# Designing a minibinder for a helicase-associated domain-containing protein

The target was a helicase-associated domain-containing protein.

Target sequence: MHPGQLTLLAQLGRDPVPAPGSQAGGQLPARERAFRRGLAAARFFLEREGHLDVPQRHIETLDDGDHVRLGQWLSNVRRRRSALSPQRQEALAELGL

Starting binder sequence: SPPGKLSYRELMRFFLELLEIVERQPDMSREEVREFVRRVGRSRGVSEEDIEEFVRFLIIIVFAN

Folding the sequences together gives this model.
Amino acid sequence: MHPGQLTLLAQLGRDPVPAPGSQAGGQLPARERAFRRGLAAARFFLEREGHLDVPQRHIETLDDGDHVRLGQWLSNVRRRRSALSPQRQEALAELGL
Amino acid sequence: SPPGKLSYRELMRFFLELLEIVERQPDMSREEVREFVRRVGRSRGVSEEDIEEFVRFLIIIVFAN
Repeated sequence: MHPGQLTLLAQLGRDPVPAPGSQAGGQLPARERAFRRGLAAARFFLEREGHLDVPQRHIETLDDGDHVRLGQWLSNVRRRRSALSPQRQEALAELGL
Repeated sequence: SPPGKLSYRELMRFFLELLEIVERQPDMSREEVREFVRRVGRSRGVSEEDIEEFVRFLIIIVFAN
């Protein structure tokens, strides 16, 4: 787990870089939201394309305008699968990953 | 939207709307989320098959911490 690894953090959402002492108030930490957006992007790619063989450089644009680096996101979760929480591993399994 | 099968964009938009609402109410239980998705989906004419798929996936994504 590497705090400050922006590529992995942005793609997995596991390790957001929170401001010290002022993370409160929101309904959801940024890292949790980022992981959920990755899962959503992967599901929509799967629904549209029928598979998850996503090109490494592919960017999935969600209908709310959010951009997900889905190719990198998938590569990272596949490589680091065993380091994810059991709940996140199950979420990946639901996508067939 | 038309009854039956939603287009890709309609499915994405609907799911993201549900996710945003549930994220703003972090105290919802799994059963409350299921009931919410079913109620909204039926009111918008979403098929029962699509509703249940959204229930299943939304529960997984929201409670995967």

All structures and binding effects described here were computed, and experiments would be needed to confirm them.

## Charged side chains on binder helices 1 and 3

The first variant made the replacement R13D in the starting binder, which served as the parent sequence, the best design so far. In helix 1, R13 had packed against target D63 and formed a salt bridge with it. The variant was predicted to bind worse than its parent. The pose shifted and D13 lay close to D63, so an attraction had probably become a repulsion.

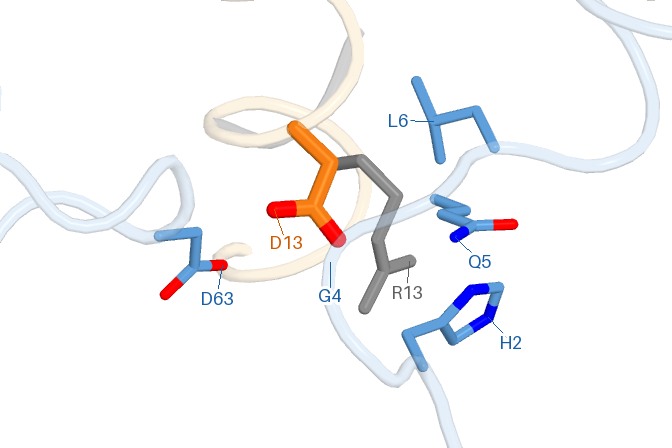
R13D near target D63, with the old binder laid onto the new pose, the old side chain in gray, the new one in orange and target residues in blue. In every panel, a dashed line is a polar contact in that particular model; a bond that most other predictions lack is treated as absent in the text.

In helix 3, R56K altered a residue that formed a salt bridge with target E94. The modelled complex was about as tight as that of the parent sequence. Lysine kept the bridge, suggesting that either positive side chain could serve.

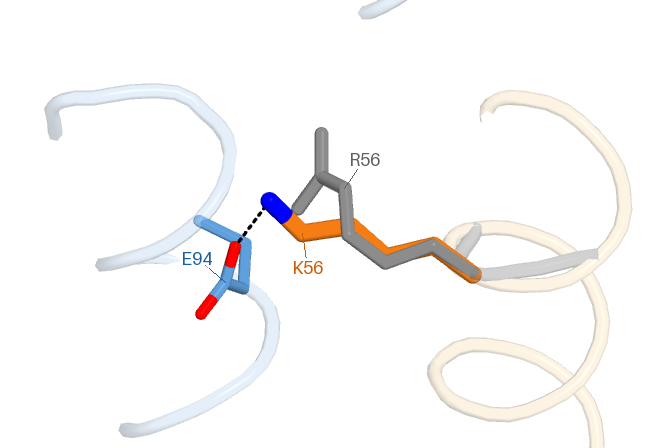
R56K beside target E94, with the old binder laid onto the new pose.

R24Y replaced an arginine at the end of helix 1 that had no stable contact with the target. The prediction pointed to an impairment. Tyrosine only grazed target Q23, and the binder shifted, bringing its I21 against target Q5 and L9. These contacts did not explain the loss.

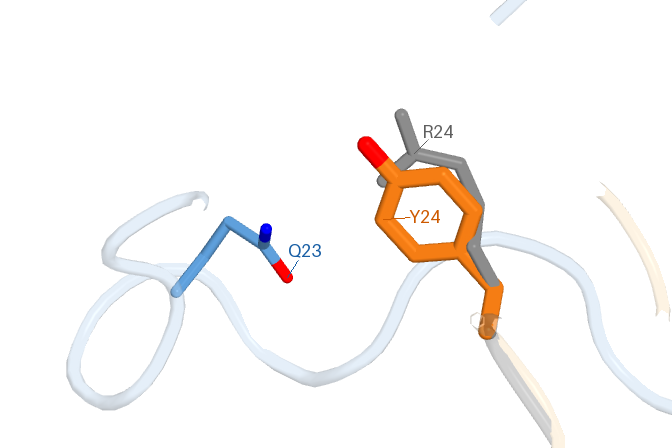
R24Y near target Q23, with the old binder laid onto the new pose.

R24E reversed the charge of the same unengaged arginine. Bearing this replacement, the binder was expected to hold the target less strongly. Glutamate found no lasting partner and the pose again moved, leaving the cause unclear.

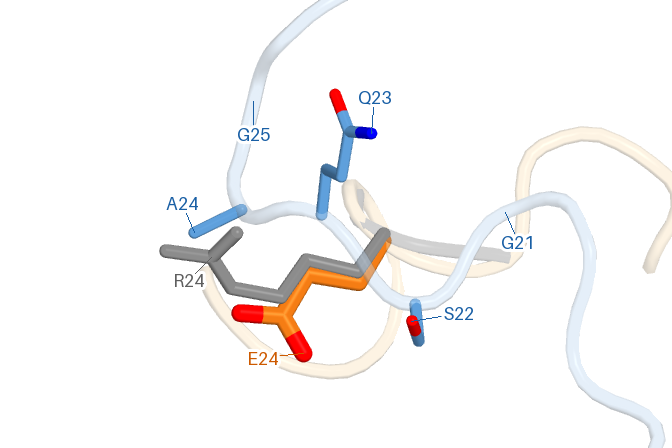
R24E and target residues G21 to G25, with the old binder laid onto the new pose.

## The binder's tail and the face of helix 1

A64Y enlarged a residue in the binder's C-terminal loop, where alanine had rested against target Q87 and R88. Predicted binding was far worse than for the parent sequence. No reliable pose emerged, perhaps because an aromatic ring could not fit where a methyl group had.

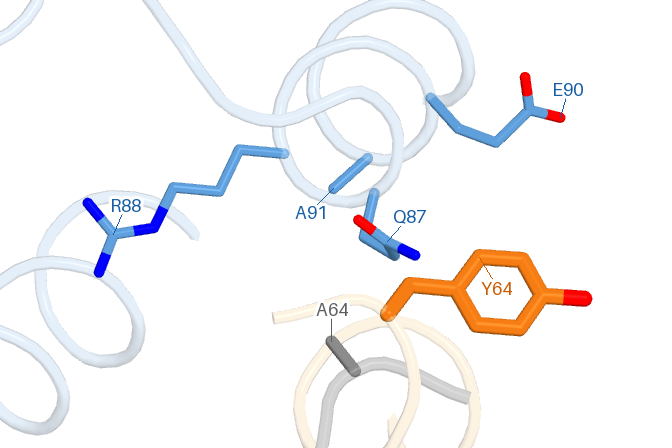
A64Y with target Q87, R88, E90 and A91.

E23D shortened an acidic side chain in helix 1. The glutamate had packed against target L28 and R36 and made a salt bridge with R36. The variant complex was predicted to be much tighter, and E23D was carried forward into the parent sequence.

Aspartate kept the bridge and the L28 contact. Binder L19 now packed against R36 and binder A64 gained a backbone hydrogen bond to target R88, although binder F57 lost touch with target L39. The shorter acid may have let this particular sequence seat itself better.

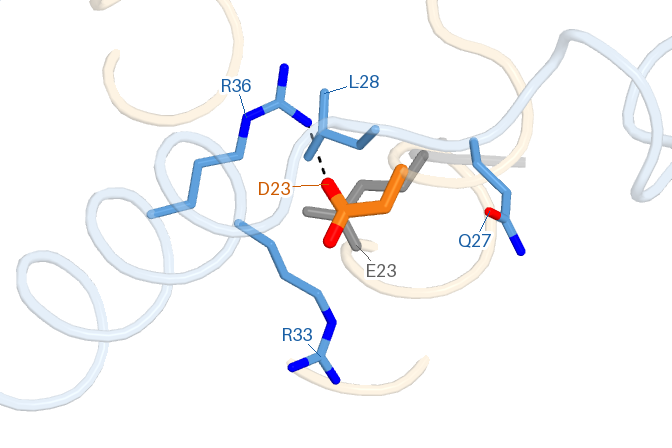
E23D among target Q27, L28, R33 and R36.

D23A then removed the carboxylate from the residue that touched target L28 and paired with R36. The calculation indicated a large impairment. Alanine barely reached R36, and binder V62 also stopped packing against that arginine. The missing salt bridge was the likeliest cause.

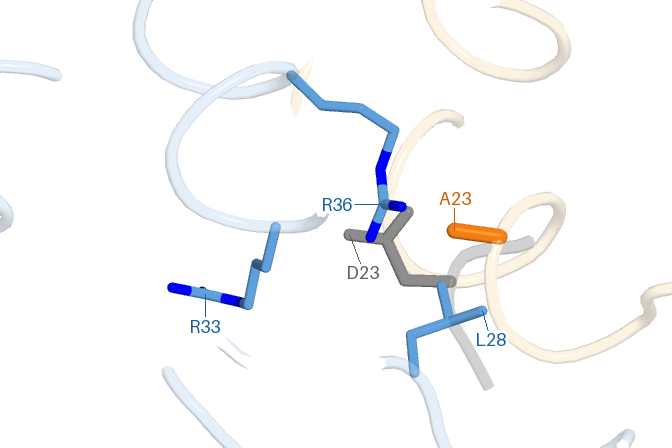
D23A with target L28, R33 and R36.

The next variant combined M12F, L16N and E20Y along helix 1. M12 had packed against target F44, L62 and D63, L16 had touched L62, and E20 had formed a salt bridge with R33. With these replacements, the binder was predicted to bind far less strongly. It could not be placed with confidence. Added bulk, lost hydrophobic packing and a lost charge were all plausible causes, but their effects could not be separated.

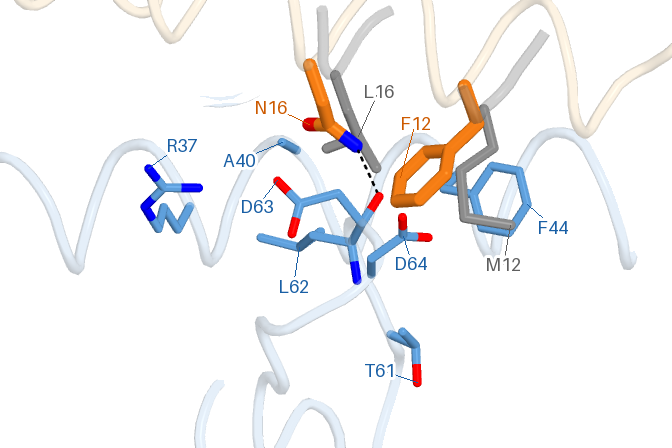
M12F and L16N near target F44, L62, D63 and D64.

R24W put a large aromatic ring in place of the arginine that still lacked a steady target partner. Relative to the parent sequence, the computed result was far worse. Yet tryptophan packed against target M1, V17, A19 and P20, and binder D27 gained a salt bridge with target R14. As with the other replacements of R24, the contacts offered no clear explanation, and additional contact had not meant better predicted binding.

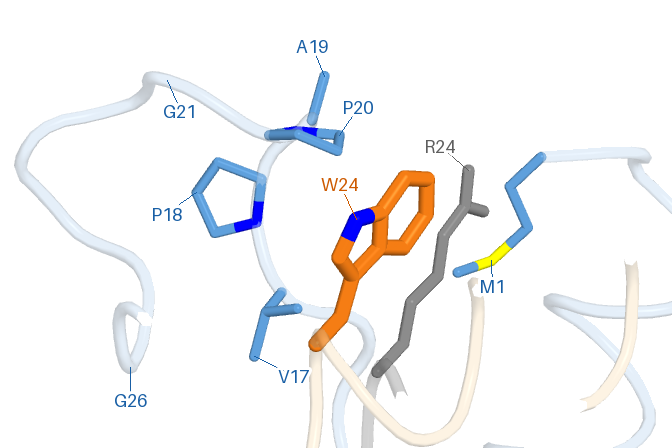
R24W with target M1, V17, A19 and P20.

## Helix 1 between target D63 and R36

M12R introduced a positive charge where methionine had packed against target F44, L62 and D63. The resulting complex was predicted to be tighter, so M12R joined E23D in the parent sequence.

R12 still touched F44 and D63 and added a salt bridge to D63. Binder L16 gained contacts with target F44 and D64, while binder Y8 lost its contacts with target F44 and R48. Arginine probably suited this site because its hydrocarbon stem could lie against a ring while its charged tip reached an acid.

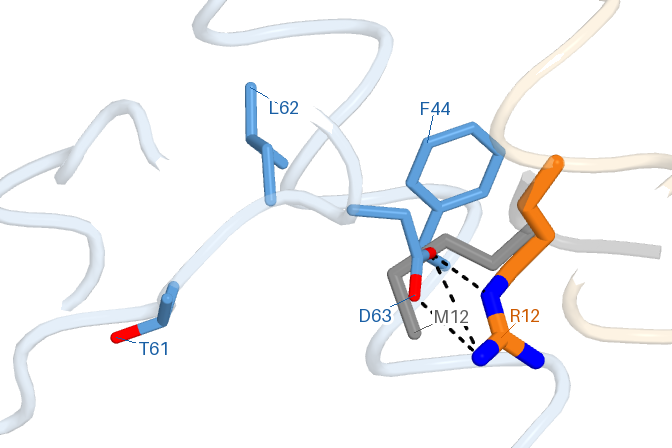
M12R with target F44, L62 and D63.

D23G removed the side chain that packed against target L28 and formed a salt bridge with R36. The model suggested an impairment. Glycine only brushed both residues, and new contacts near the target's N-terminus apparently did not compensate. As with alanine, the result was consistent with a need for an acid here.

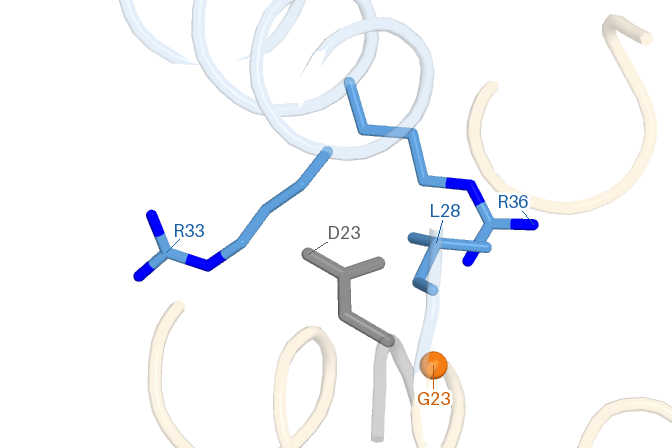
D23G with target L28, R33 and R36.

Y8R, E20D and V22T were made together in helix 1. Y8 had packed against and hydrogen-bonded to target E47, E20 had paired with target R33, and V22 had made no stable contact. Bearing all three, the binder was predicted to bind more strongly, and it became the parent sequence.

In the shifted pose, R8 had no steady partner and T22 grazed target R36. D20 formed a salt bridge with target R37, despite lying near the like charge of target D64. Binder D23 gained packing against R33 and a backbone-to-backbone hydrogen bond with L28. This reseating may have accounted for the gain, but no single replacement could be credited.

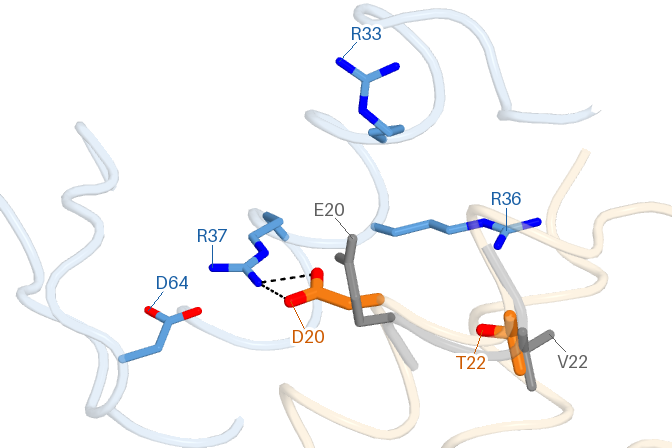
E20D and V22T with target R33, R36, R37 and D64.

## Helix 2 and the helices facing the target

S43A removed a hydroxyl group from a helix 2 residue with no stable target contact. Predicted binding was equivalent to that of the parent sequence, which was retained. The pose shifted, but alanine also stayed unengaged, so the hydroxyl had probably contributed little.

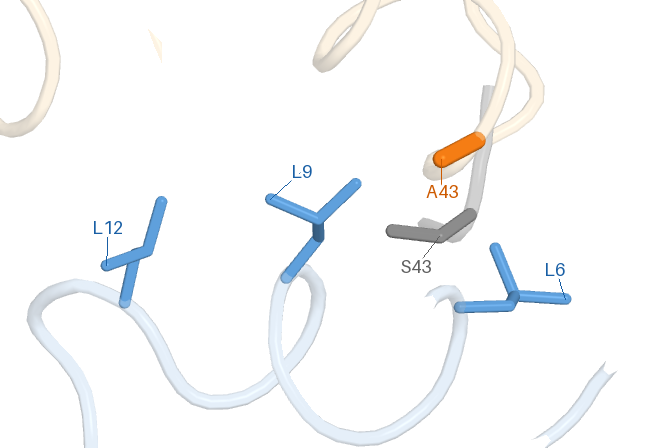
S43A with target L6, L9 and L12.

L16S placed a small polar residue in helix 1, where leucine had packed against target F44, L62, D63 and D64. The modelled complex was less tight than the parent's. Serine touched only L62, the pose moved, and binder R9 lost its salt bridge to D63. Leucine had probably both covered the hydrophobic patch and helped position the neighbouring arginines.

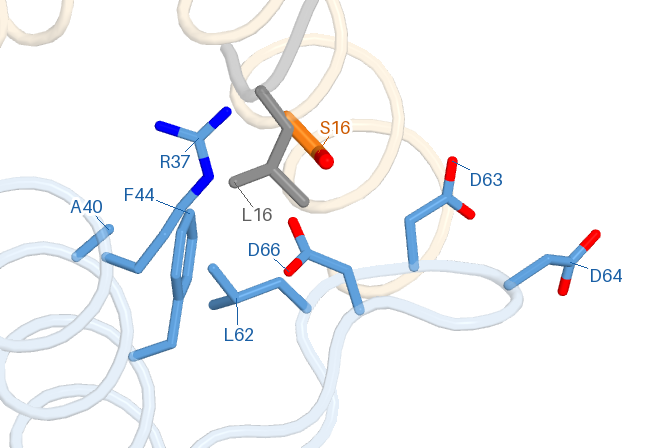
L16S with target F44, L62, D63 and D64.

E53D shortened a helix 3 acid that formed a salt bridge with target R43 while lying near target E47. The prediction was essentially a wash, and the parent sequence stood. Aspartate preserved both the bridge and the nearby like charge, suggesting that length mattered little here.

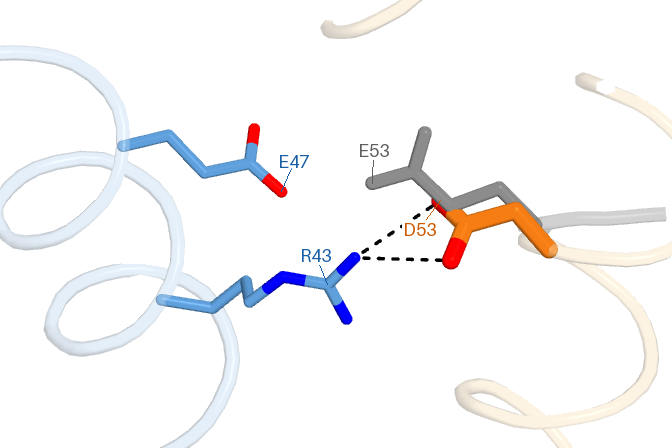
E53D with target R43 and E47.

Another variant combined D23A, Q25N and V62A. D23 had paired with target R36, packed against R33 and made a backbone hydrogen bond with L28. Q25, in the following loop, had grazed target P18, while V62 in helix 3 had packed against R36 and hydrogen-bonded to it through the backbone. So altered, the binder was expected to bind less strongly.

The pose shifted and both backbone bonds survived, but the side-chain contacts of all three positions disappeared. Losing the acid at position 23 fitted the earlier results, although the other replacements could have contributed.

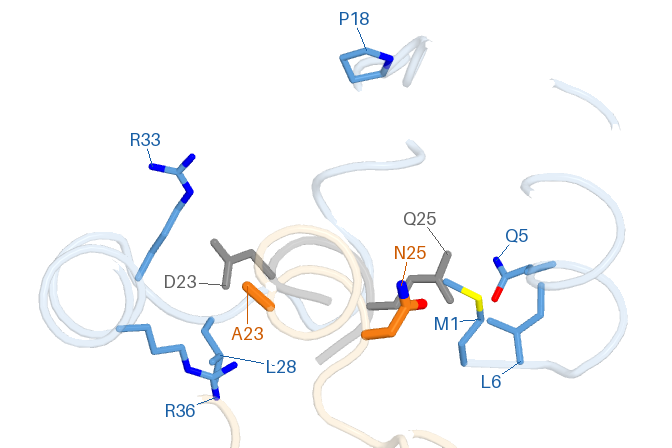
D23A and Q25N with target P18, L28, R33 and R36.

## The interface margins and the target's arginine cluster

E17Q in helix 1 was combined with V33I and R38E in helix 2, all at positions without stable target contacts. The computed result matched the parent sequence, which was kept. Although the pose shifted and binder V40 met target L12, none of the new side chains engaged the target, which probably explained the tolerance.

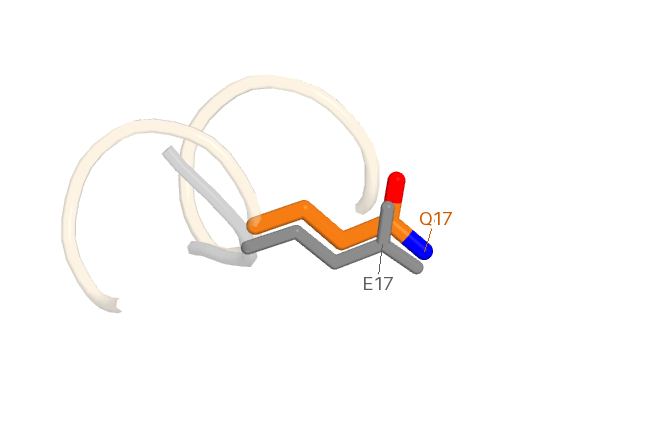
E17Q, with no target residue close enough to be drawn.

D23E restored the original glutamate where aspartate had paired with target R36, touched R33 and bonded to the L28 backbone. The complex was predicted to be about as tight as the parent's, and D23 was retained. Glutamate packed against L28 and R33 and formed salt bridges with R33 and R37 instead. Aspartate's earlier advantage therefore seemed to depend on the surrounding sequence, which had since changed.

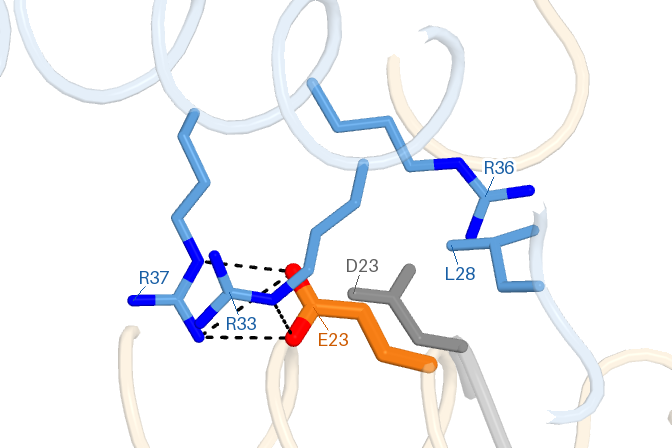
D23E with target L28, R33, R36 and R37.

V33I and R38E in helix 2 were also combined with E48D in helix 3, again replacing residues with no steady target partner. The binder's predicted strength was essentially unchanged, and the parent sequence was kept. The new residues stayed out of contact, and a salt bridge between binder R8 and target E47 in the shifted pose brought no evident benefit.

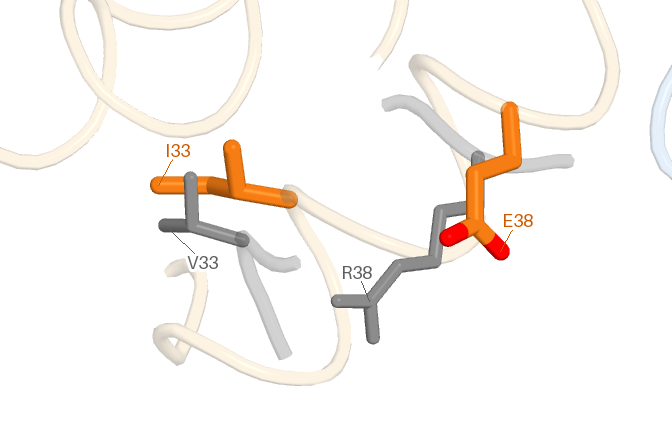
V33I and R38E, with no target residue close enough to be drawn.

## The complete interface

The best design carried Y8R, M12R, E20D, V22T and E23D. It was predicted to bind far better than the starting binder, with a confidently modelled interface.

Final binder sequence: SPPGKLSRRELRRFFLELLDITDRQPDMSREEVREFVRRVGRSRGVSEEDIEEFVRFLIIIVFAN

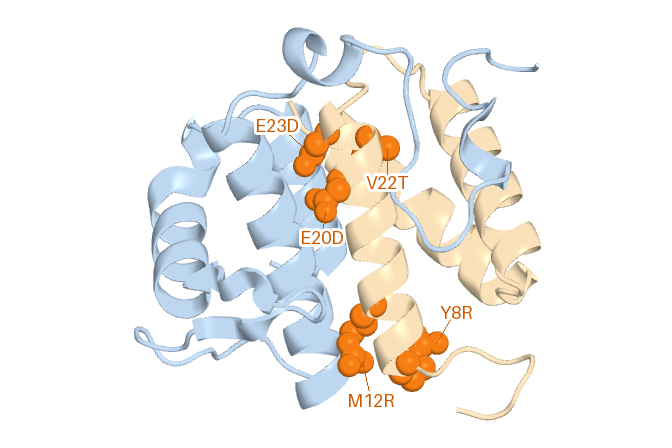
The whole final complex, with the target in pale blue, the binder in pale orange and side chains that differ from the start as orange spheres.

The predictions favored a helix 1 whose charges complemented the target's. Binder R9, R12 and R13 gathered around target D63, with leucine at position 16 covering target F44 and L62. Further along, acids at positions 20 and 23 faced target R33, R36 and R37. Position 23 was best served by an acid, with aspartate matching or exceeding glutamate according to context.

On helix 3, the models accepted either acid at position 53 opposite target R43, and arginine or lysine at position 56 opposite E94. Binder F57, I60, I61 and V62 supplied hydrophobic packing against target residues including L39, A40, A91, L95 and the stem of R36, while F36 in helix 2 met target L6 and L9. None of these was varied alone.

The predictions argued against an acid at position 13, a small polar residue at 16, alanine or glycine at 23, and a bulky ring at 64. They also favored keeping R24, which touched target Q27 in the final model, over an aromatic residue or glutamate.